Reading a minibinder interface on pantothenate synthetase

The target is pantothenate synthetase: MSSSPRPQVIETVAGMRDVVAHEREAGRTIALTPTLGALHAGHVAHVERAAELADVRIVSIFVNPTQFGANEDLDKYPRTMDDDLELLGEMGVPYVFAPSVEEMYPKGPTSTTISAGQVGTMFEGKTRAGHFDGVLTVVAKLLAITTPQFVTFGQKDAQQLFLVRRMITDLNIPVRMEIIETVRDDDGLALSSRNQFLDASQREAATILSTALKAATSAADSGLDAVIAAAQGALMGESRAELDYFSVVNTETFTPVPDGFRGPATAIVAARVGDTRLIDNSSLYVG

The starting binder has 86 residues: GKTIREVLAEMTPIIVKIAPEDISELPRVPINQKNSFEEFEKYNIKLVKKVLKKLKNNPKKKEDLKELKKLLKEYKKLKKEEEKEQ

Predicted structure:
Amino acid sequence: MSSSPRPQVIETVAGMRDVVAHEREAGRTIALTPTLGALHAGHVAHVERAAELADVRIVSIFVNPTQFGANEDLDKYPRTMDDDLELLGEMGVPYVFAPSVEEMYPKGPTSTTISAGQVGTMFEGKTRAGHFDGVLTVVAKLLAITTPQFVTFGQKDAQQLFLVRRMITDLNIPVRMEIIETVRDDDGLALSSRNQFLDASQREAATILSTALKAATSAADSGLDAVIAAAQGALMGESRAELDYFSVVNTETFTPVPDGFRGPATAIVAARVGDTRLIDNSSLYVG
Amino acid sequence: GKTIREVLAEMTPIIVKIAPEDISELPRVPINQKNSFEEFEKYNIKLVKKVLKKLKNNPKKKEDLKELKKLLKEYKKLKKEEEKEQ
């Protein structure tokens, strides 16, 4: 062995519960980082934060079929388990939960589900029908399996973050969600596994999302109309981006704020550059 | 050089800075509509011309108005070039 020891890989619910029981009996706290695998610097930020929060880190790696739509290619999602385990071993992560689809859904994926409700059909949920129901269902299962004190989620997926937070509250799940700030390249582009599909010209165009959000936040003192105008103005300047939405939402309801709104909010944006869909967001205080 | 889109995009932050009270006159055209850029272009140029006329003698905004005028001239030049190519 020429590298750090790899995590213990647990592939069964029963095995994962045995590990959790052992660690909790020893008086140790647990943090969970849910992932689809194909780890990058954004996930490193989760794992580093988890080490500050809890005695034991569990990373789940599970490509969840229920959150992929018919028009999404589940089979093409990158699977890099050996590279992921090497990275996590270097970071000192002791456990990886990597169950099969059959382990997670022994009676099929439609037996019991959690609904994301009306917000789950808006924005990303409009394009990706059923996606957030799949996300909430698998997250609830992972939380029930690992019973962690802390779970990490990234701010880049603001709609997902809202829906998971609401589920935890509504179902009285005794876990603290820790929000990881969006990790960005030097030019402001949010890190995403999808960035690998951008050619050089598209990569340049992709920065329009962060540019528009910066324009929105710079205009916040001038009111909601100024925020929207500034962001739309920036977005319209990039002809290589097929714009889907820009919206200022109430952070606590994830619905568009009313006309004349003043207060804290989240600006959200989505666009397609080439064949790649990109999303981003920023918090702001509308004055 | 700059494209028509890039020149228009440079005008918006100036308008937000010097005439925020007039920005509400821009209709909220859904950005994912087929003609959304044409609607954005139409209303923004109309607003720019109004702001330039309204504030033309305001000494506190002289430098921003000069830049906005420069951008409007550049826009008109590029628009004429576009029309010749059609």
């Amino acid at each position: 062995m020429s590298s750090s020891p790899r995590p213990q890989v647990i592939e069964t619910v029963a095995g994962m519960r045995d590990v959790v029981a052992h660690e909790r009996e020893a008086g140790r706290t647990i943090a969970l980082t849910p992932t689809l695998g194909a780890l990058h610097a954004g996930h490193v930020a989760h794992v580093e934060r988890a080490a500050e929060l809890a005695d034991v880190r569990i990373v789940s790696i599970f490509v969840n079929p229920t959150q992929f739509g018919a028009n999404e290619d589940l089979d093409k999602y990158p699977r890099t388990m050996d590279d992921d385990l090497e990275l996590l071993g270097e970071m000192g992560v002791p456990y990886v939960f990597a169950p099969s689809v059959e382990e997670m859904y022994p009676k099929g994926p439609t037996s019991t589900t959690i609904s994301a409700g009306q917000v789950g059909t808006m924005f990303e949920g409009k394009t990706r029908a059923g996606h957030f129901d799949g996300v909430l269902t698998v997250v609830a299962k992972l939380l029930a399996i690992t019973t962690p004190q802390f779970v990490t989620f990234g701010q880049k997926d603001a709609q997902q973050l809202f829906l998971v937070r609401r589920m935890i509250t509504d179902l009285n799940i005794p876990v603290r969600m820790e929000i990881i700030e969006t990790v960005r390249d030097d030019d402001g582009l949010a890190l995403s596994s999808r960035n690998q599909f951008l050619d050089a010209s598209q990569r340049e165009a992709a920065t329009i999302l962060s540019t528009a959000l910066k324009a929105a936040t710079s205009a916040a003192d001038s009111g909601l109309d100024a925020v929207i105008a500034a962001a739309q103005g920036a977005l319209m300047g990039e002809s290589r981006a097929e714009l889907d939405y820009f919206s200022v939402v109430n952070t606590e309801t994830f619905t568009p704020v009313p006309d004349g709104f003043r207060g804290p909010a989240t600006a959200i944006v989505a666009a397609r550059v080439g064949d790649t869909r990109l999303i981003d967001n920023s918090s702001l205080y509308v004055g | 050089g700059k494209t028509i889109r890039e020149v228009l995009a440079e005008m918006t932050p100036i308008i937000v800075k010097i005439a925020p009270e007039d920005i509400s006159e821009l209709p909220r055209v859904p950005i994912n509509q087929k003609n959304s850029f044409e609607e954005f272009e139409k209303y923004n140029i109309k607003l720019v011309k109004k702001v330039l006329k309204k504030l033309k003698n305001n000494p506190k905004k002289k430098e921003d108005l000069k830049e906005l005028k420069k951008l409007l001239k550049e826009y008109k030049k590029l628009k004429k070039e576009e029309e010749k190519e059609q």

The site is a helical stretch of the target running from A219 to G237, together with the neighboring strand residues L243, D244 and F246 and the loop residues S239 and D259. Throughout, residues numbered above 200 belong to the target, and all lower numbers belong to the binder. Every structure and binding effect described here, however plausible, is a prediction and has not been measured.

In the starting design, the binder's first helix sets R5, T12 and V16 against the site, and the second contributes I23, S24 and R28. A loop carries I31 and N32 to the target strand, and the third helix rests F37 and F40 on M236. Each candidate is made from the running best, initially this design, and is compared with it.

With F37L, predicted binding comes out much weaker than for the running best. Leucine still touches the target's M236 from the third helix, but the binder's N32 loses its hydrogen bond to the backbone of D244. An aromatic ring gives a methionine a broad face to lie against, and the smaller, branched leucine may support it less well, letting the nearby loop shift. The substitution is dropped.

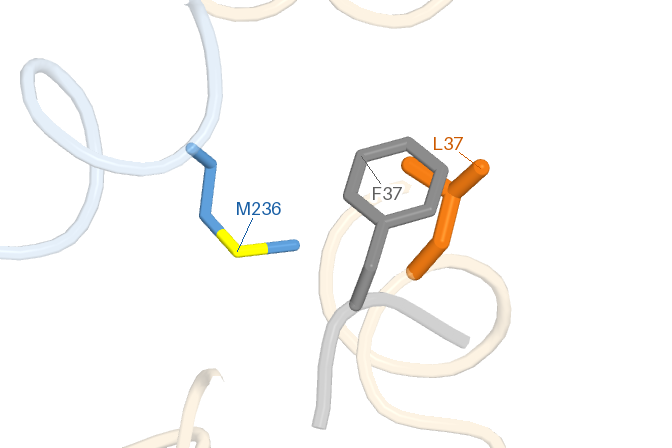
F37L beside the target's M236, with the old side chain in gray, the new one in orange and target residues in blue. Here and below, any dashes link polar atoms that lie close in one sampled model; the discussion ignores those that don't recur across predictions.

Computationally, the binder carrying R5E/L26F/F40Y compares very unfavorably with the running best. Beforehand, R5 donates a hydrogen bond to the backbone of M236 and lies against G237 and S239, L26 grazes A229, and F40 covers G233 and M236. Afterward, the binder cannot be placed reliably, so there are no new contacts to read. Glutamate cannot donate arginine's hydrogen bond, which makes R5E a suspect, but the three substitutions are not separated and none is kept.

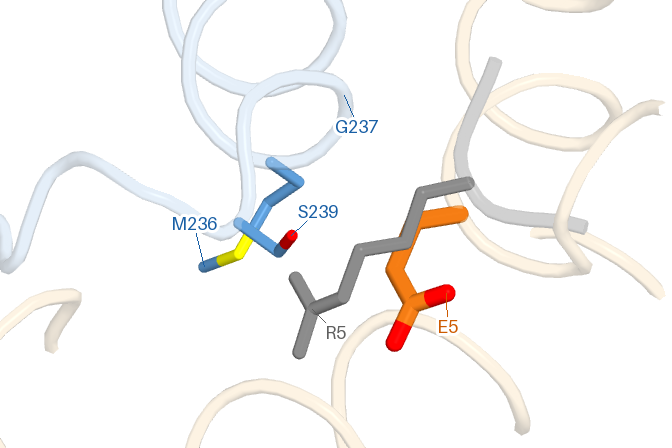
R5E with the target's M236, G237 and S239.

The P27V/I31M/F40W variant shows better predicted binding. In the second helix, proline has no consistent contact with the target, whereas valine meets D225, I228 and A229. Valine also restores the backbone NH that proline lacks, which generally suits a helix. In the loop, M31 keeps isoleucine's contacts with Q232, M236, L243 and F246 and gives up Y245. The larger ring of W40 retains G233 and M236 and extends to Q232. Broader nonpolar coverage of the target helix is a reasonable explanation, although no single substitution can take the credit. This candidate becomes the running best.

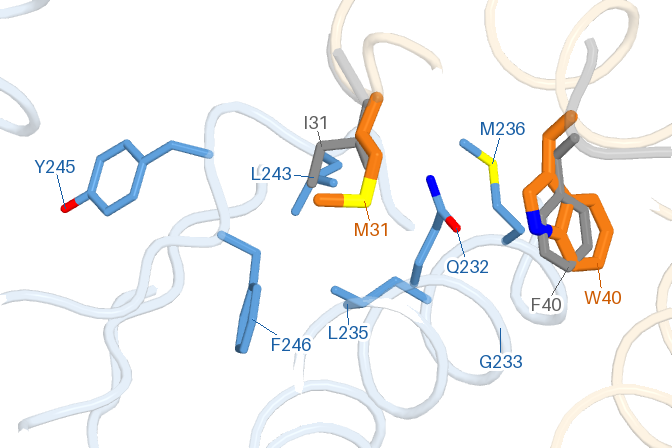
I31M and F40W among target residues including Q232, G233, M236, L243 and F246.

The model's verdict on V29I/F37W is impaired binding to the target. In the running best, the backbones of the binder's L26 and V29 hydrogen bond to the target's Q232. Both bonds disappear, and I29 has no lasting contact in their place, while W37 touches M236 just as phenylalanine does. The extra bulk at either position may move the binder's backbone away from Q232. Both substitutions are discarded.

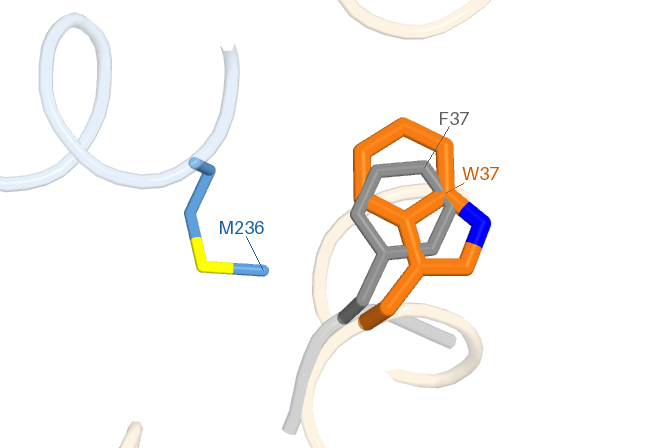
F37W next to the target's M236.

T12M yields a binder that is expected to grip the target about as firmly as the running best. Threonine, in the first helix, lies against A229 and G233, and methionine meets the same residues. The longer side chain seems to be accommodated without finding anything new to hold, so T12 stays.

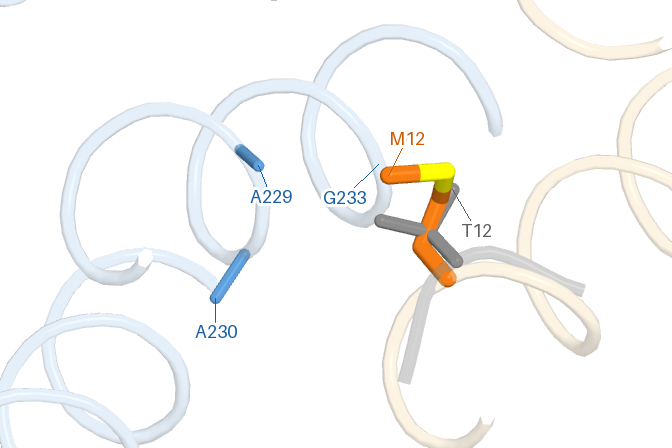
T12M facing the target's A229, A230 and G233.

With M31R/F37Y, computed binding comes out weaker than for the running best. Arginine abandons methionine's place among Q232, M236, L243 and F246, instead touching I228 and forming a salt bridge with D259. Y37 only brushes M236. Elsewhere, I23 gains A229, but T12 leaves G233 and both backbone hydrogen bonds to Q232 are lost. A charged group is probably a poor match for the largely nonpolar patch around position 31, though the tyrosine may share the blame. A new salt bridge evidently does not guarantee a better design, and the pair is set aside.

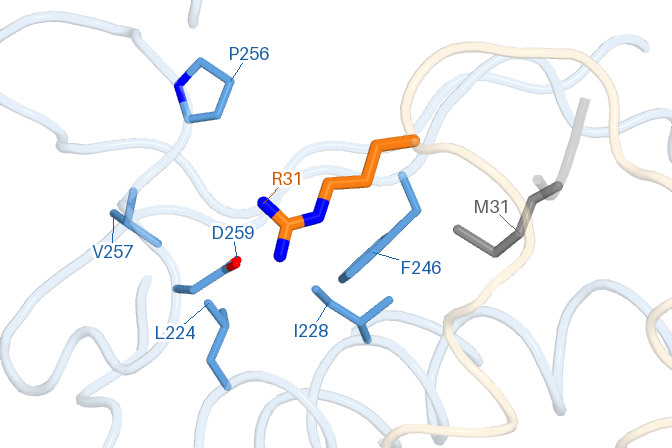
M31R with target residues including I228, F246 and D259, the old binder superimposed on the new pose.

In the calculation, the binder carrying R5A compares very poorly with the running best. Alanine keeps the contact with G237 but loses S239 and the hydrogen bond to the M236 backbone. I23 picks up A229, while N32 no longer rests against D244. Backbone carbonyls near the end of a helix often lack partners, and arginine's long, positively charged side chain suits them well. This single substitution suggests that such an interaction matters here, and R5 is retained.

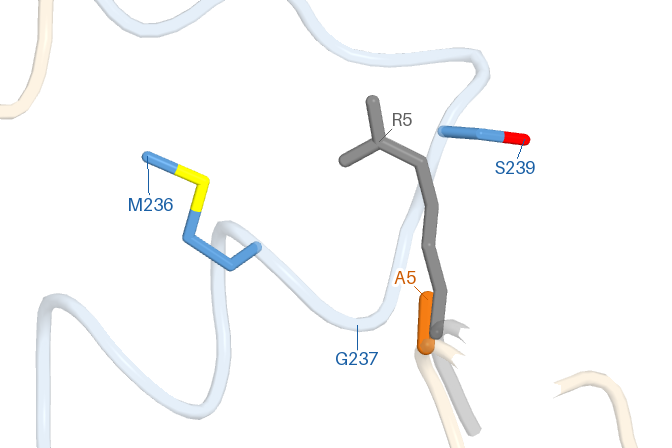
R5A opposite the target's M236, G237 and S239.

The E6L/M31Q variant shows poorer predicted binding. Position 6, in the first helix, only skims G237 with either side chain. Glutamine at 31 keeps L243 but lets go of Q232, M236 and F246. T12 loses G233 and L26 loses its bond to Q232, and new contacts from I23 to A229 and from S24 to D225, the latter a hydrogen bond, apparently do not compensate. Glutamine is close to methionine in size but polar, so this result, like the arginine one, points to a nonpolar preference at 31. Neither test isolates that position, and this pair is also dropped.

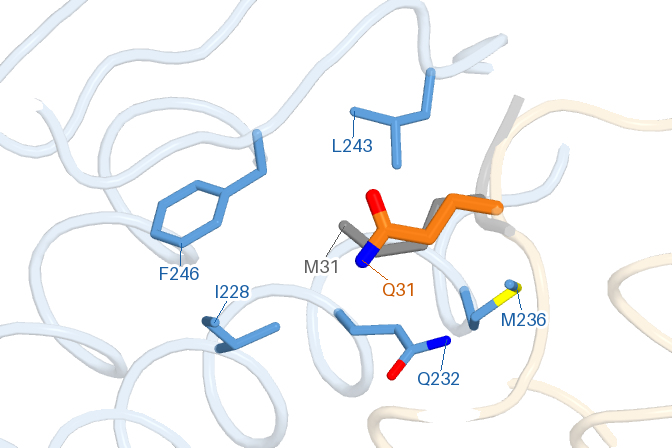
M31Q with the target's I228, Q232, M236, L243 and F246.

For L26I/Q33K, the model gives improved binding to the target. Position 26, in the second helix, makes the same backbone hydrogen bond to Q232 before and after, and loop position 33 has no persistent target contact as either glutamine or lysine. The contacts do not explain the gain. Both substitutions are carried into the new running best.

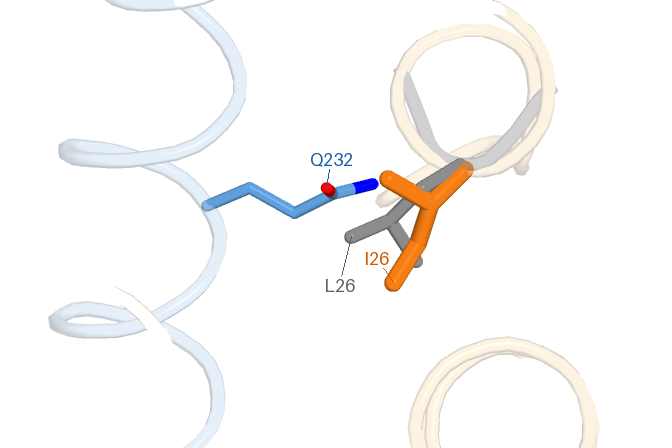
L26I beside the target's Q232.

V27M yields a binder predicted to grip the target far less firmly than the running best. Methionine keeps D225 and I228 but loses A229. I23 also comes off A226 and I26 loses its bond to Q232, although V16 gains A219 and S24 hydrogen bonds to D225. The likely reason is fit: compact valine lets the two helices sit close together, and a longer side chain may force them to rearrange. V27 stays.

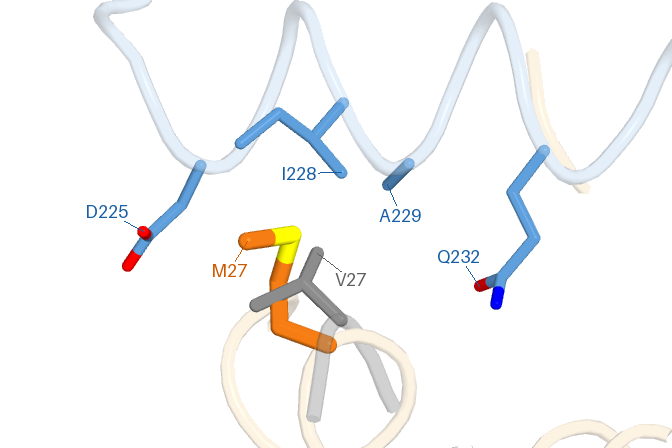
V27M against the target's D225, I228, A229 and Q232.

With R5W, modelled binding comes out much weaker than for the running best. Arginine's hold on M236, G237 and S239 gives way to a complex with no dependable placement of the binder. Tryptophan is large, but it lacks arginine's charge and flexibility, which may be what this end of the target helix requires. The substitution is not kept.

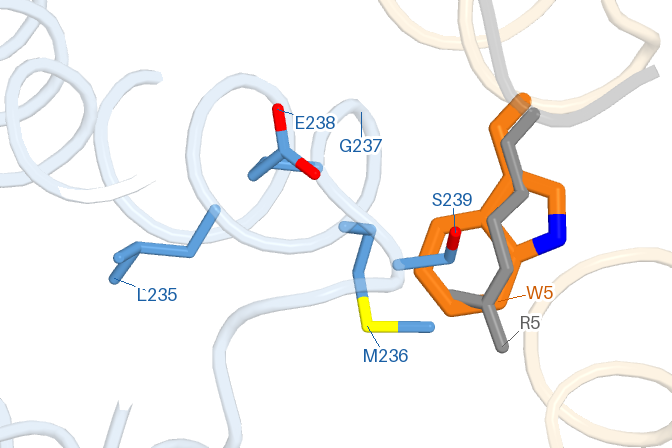
R5W near target residues L235 through S239.

Computationally, the binder carrying A9Y fares far worse than the running best. Alanine, in the first helix, makes only glancing contact with G233 and G237, while tyrosine presses against G233 and A234. Fuller contact is therefore not always beneficial. Glycines allow a neighboring helix to approach closely, and a bulky ring may obstruct that approach, although the contacts alone do not show this. A9 remains.

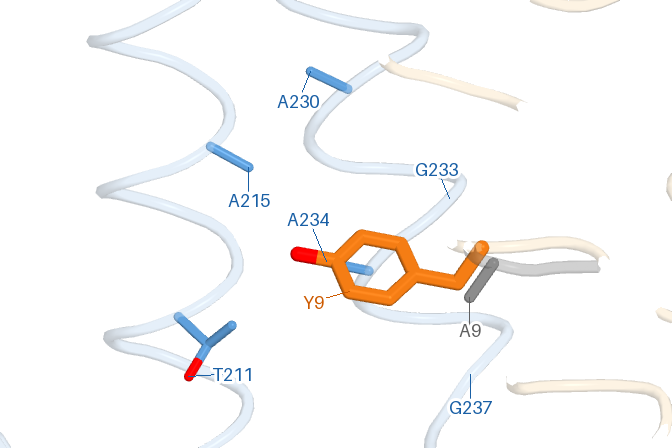
A9Y with target residues including G233, A234 and G237.

The R5Y/E6T variant shows much poorer predicted binding. Tyrosine preserves the contacts with G237 and S239 but not the hydrogen bond to the M236 backbone. T6 is as marginal to G237 as glutamate is, and T12 gains A229. The effect of E6T is not separated, but the result agrees with the other replacements of R5 in suggesting that filling the space is not enough. Neither substitution is adopted.

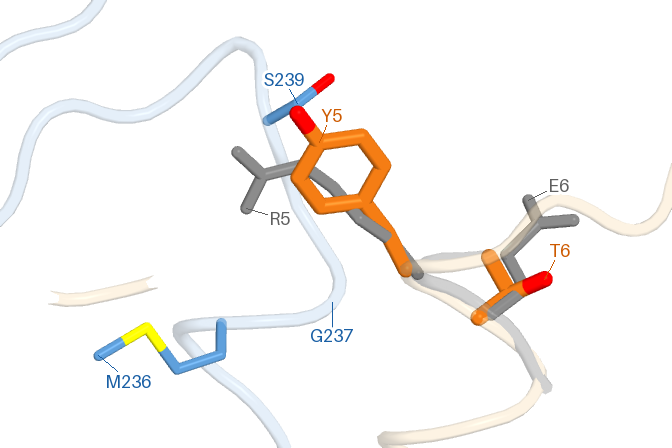
R5Y and E6T with the target's M236, G237 and S239.

The model's result for I23N/I26L/S36F is severely impaired binding to the target. Asparagine trades isoleucine's contacts with D225 and A226 for a hydrogen bond to the backbone of S222. L26 now lies against D225, A226 and A229 and no longer bonds to Q232. In the third helix, F36 meets M236 and L243, where serine only grazes M236. V16 gains A230 and R28 gains I228, but R5 loses G237 and V27 loses D225 and I228. This looks like a shift of the whole binder, perhaps encouraged by a polar residue at 23, and all three substitutions are dropped.

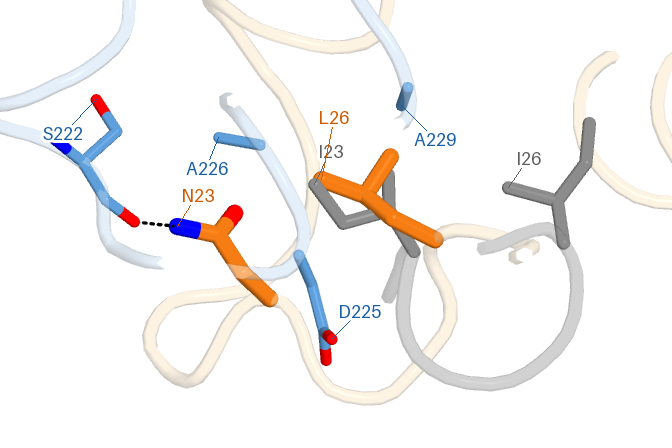
I23N and I26L with the target's S222, D225, A226 and A229, the old binder overlaid on the new pose.

I23L yields a binder that is predicted to grip the target more firmly than the running best. Leucine keeps D225 and A226 and adds A229, although V29 loses its backbone bond to Q232. Leucine branches farther from the backbone than isoleucine and generally favors helices, so it may settle more comfortably over these alanines. Reaching A229 is unlikely to be the whole explanation, since I23 also does so in some weaker candidates. The substitution is kept.

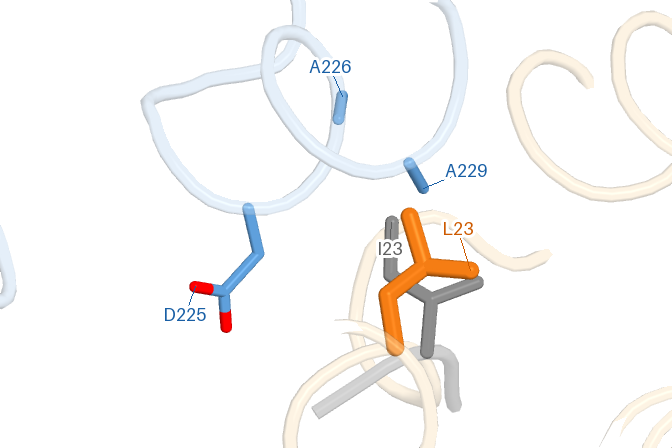
I23L over the target's D225, A226 and A229.

The best design overall carries I23L/L26I/P27V/I31M/Q33K/F40W. It has a confidently modelled interface and is predicted to bind far better than the starting design.

Its sequence is: GKTIREVLAEMTPIIVKIAPEDLSEIVRVPMNKKNSFEEWEKYNIKLVKKVLKKLKNNPKKKEDLKELKKLLKEYKKLKKEEEKEQ

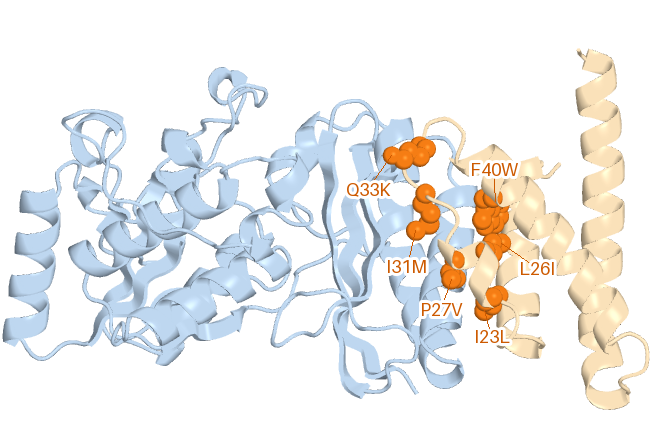
The whole final complex, with the target in pale blue, the binder in pale orange and the side chains that differ from the start as orange spheres.

On this target, the predictions favor close nonpolar packing along the helix, with polar anchors around it. The best supported anchor is the binder's R5, which bonds to the M236 backbone and has no successful replacement among those tried. Alanine is preferred to tyrosine at 9, opposite the target's glycines, while 12 tolerates threonine or methionine. Leucine at 23 and compact valine at 27 cover the surface from D225 to A229. M31, F37 and W40 gather around M236, with phenylalanine the favored residue at 37. The best design also keeps the backbone bond from I26 to Q232, the bond from N32 to the D244 backbone and the salt bridge from R28 to D259. The predictions argue against replacing R5, adding bulk at 9 or 27, or putting leucine at 37, and, less certainly because other substitutions came with them, against polar side chains at 23 and 31.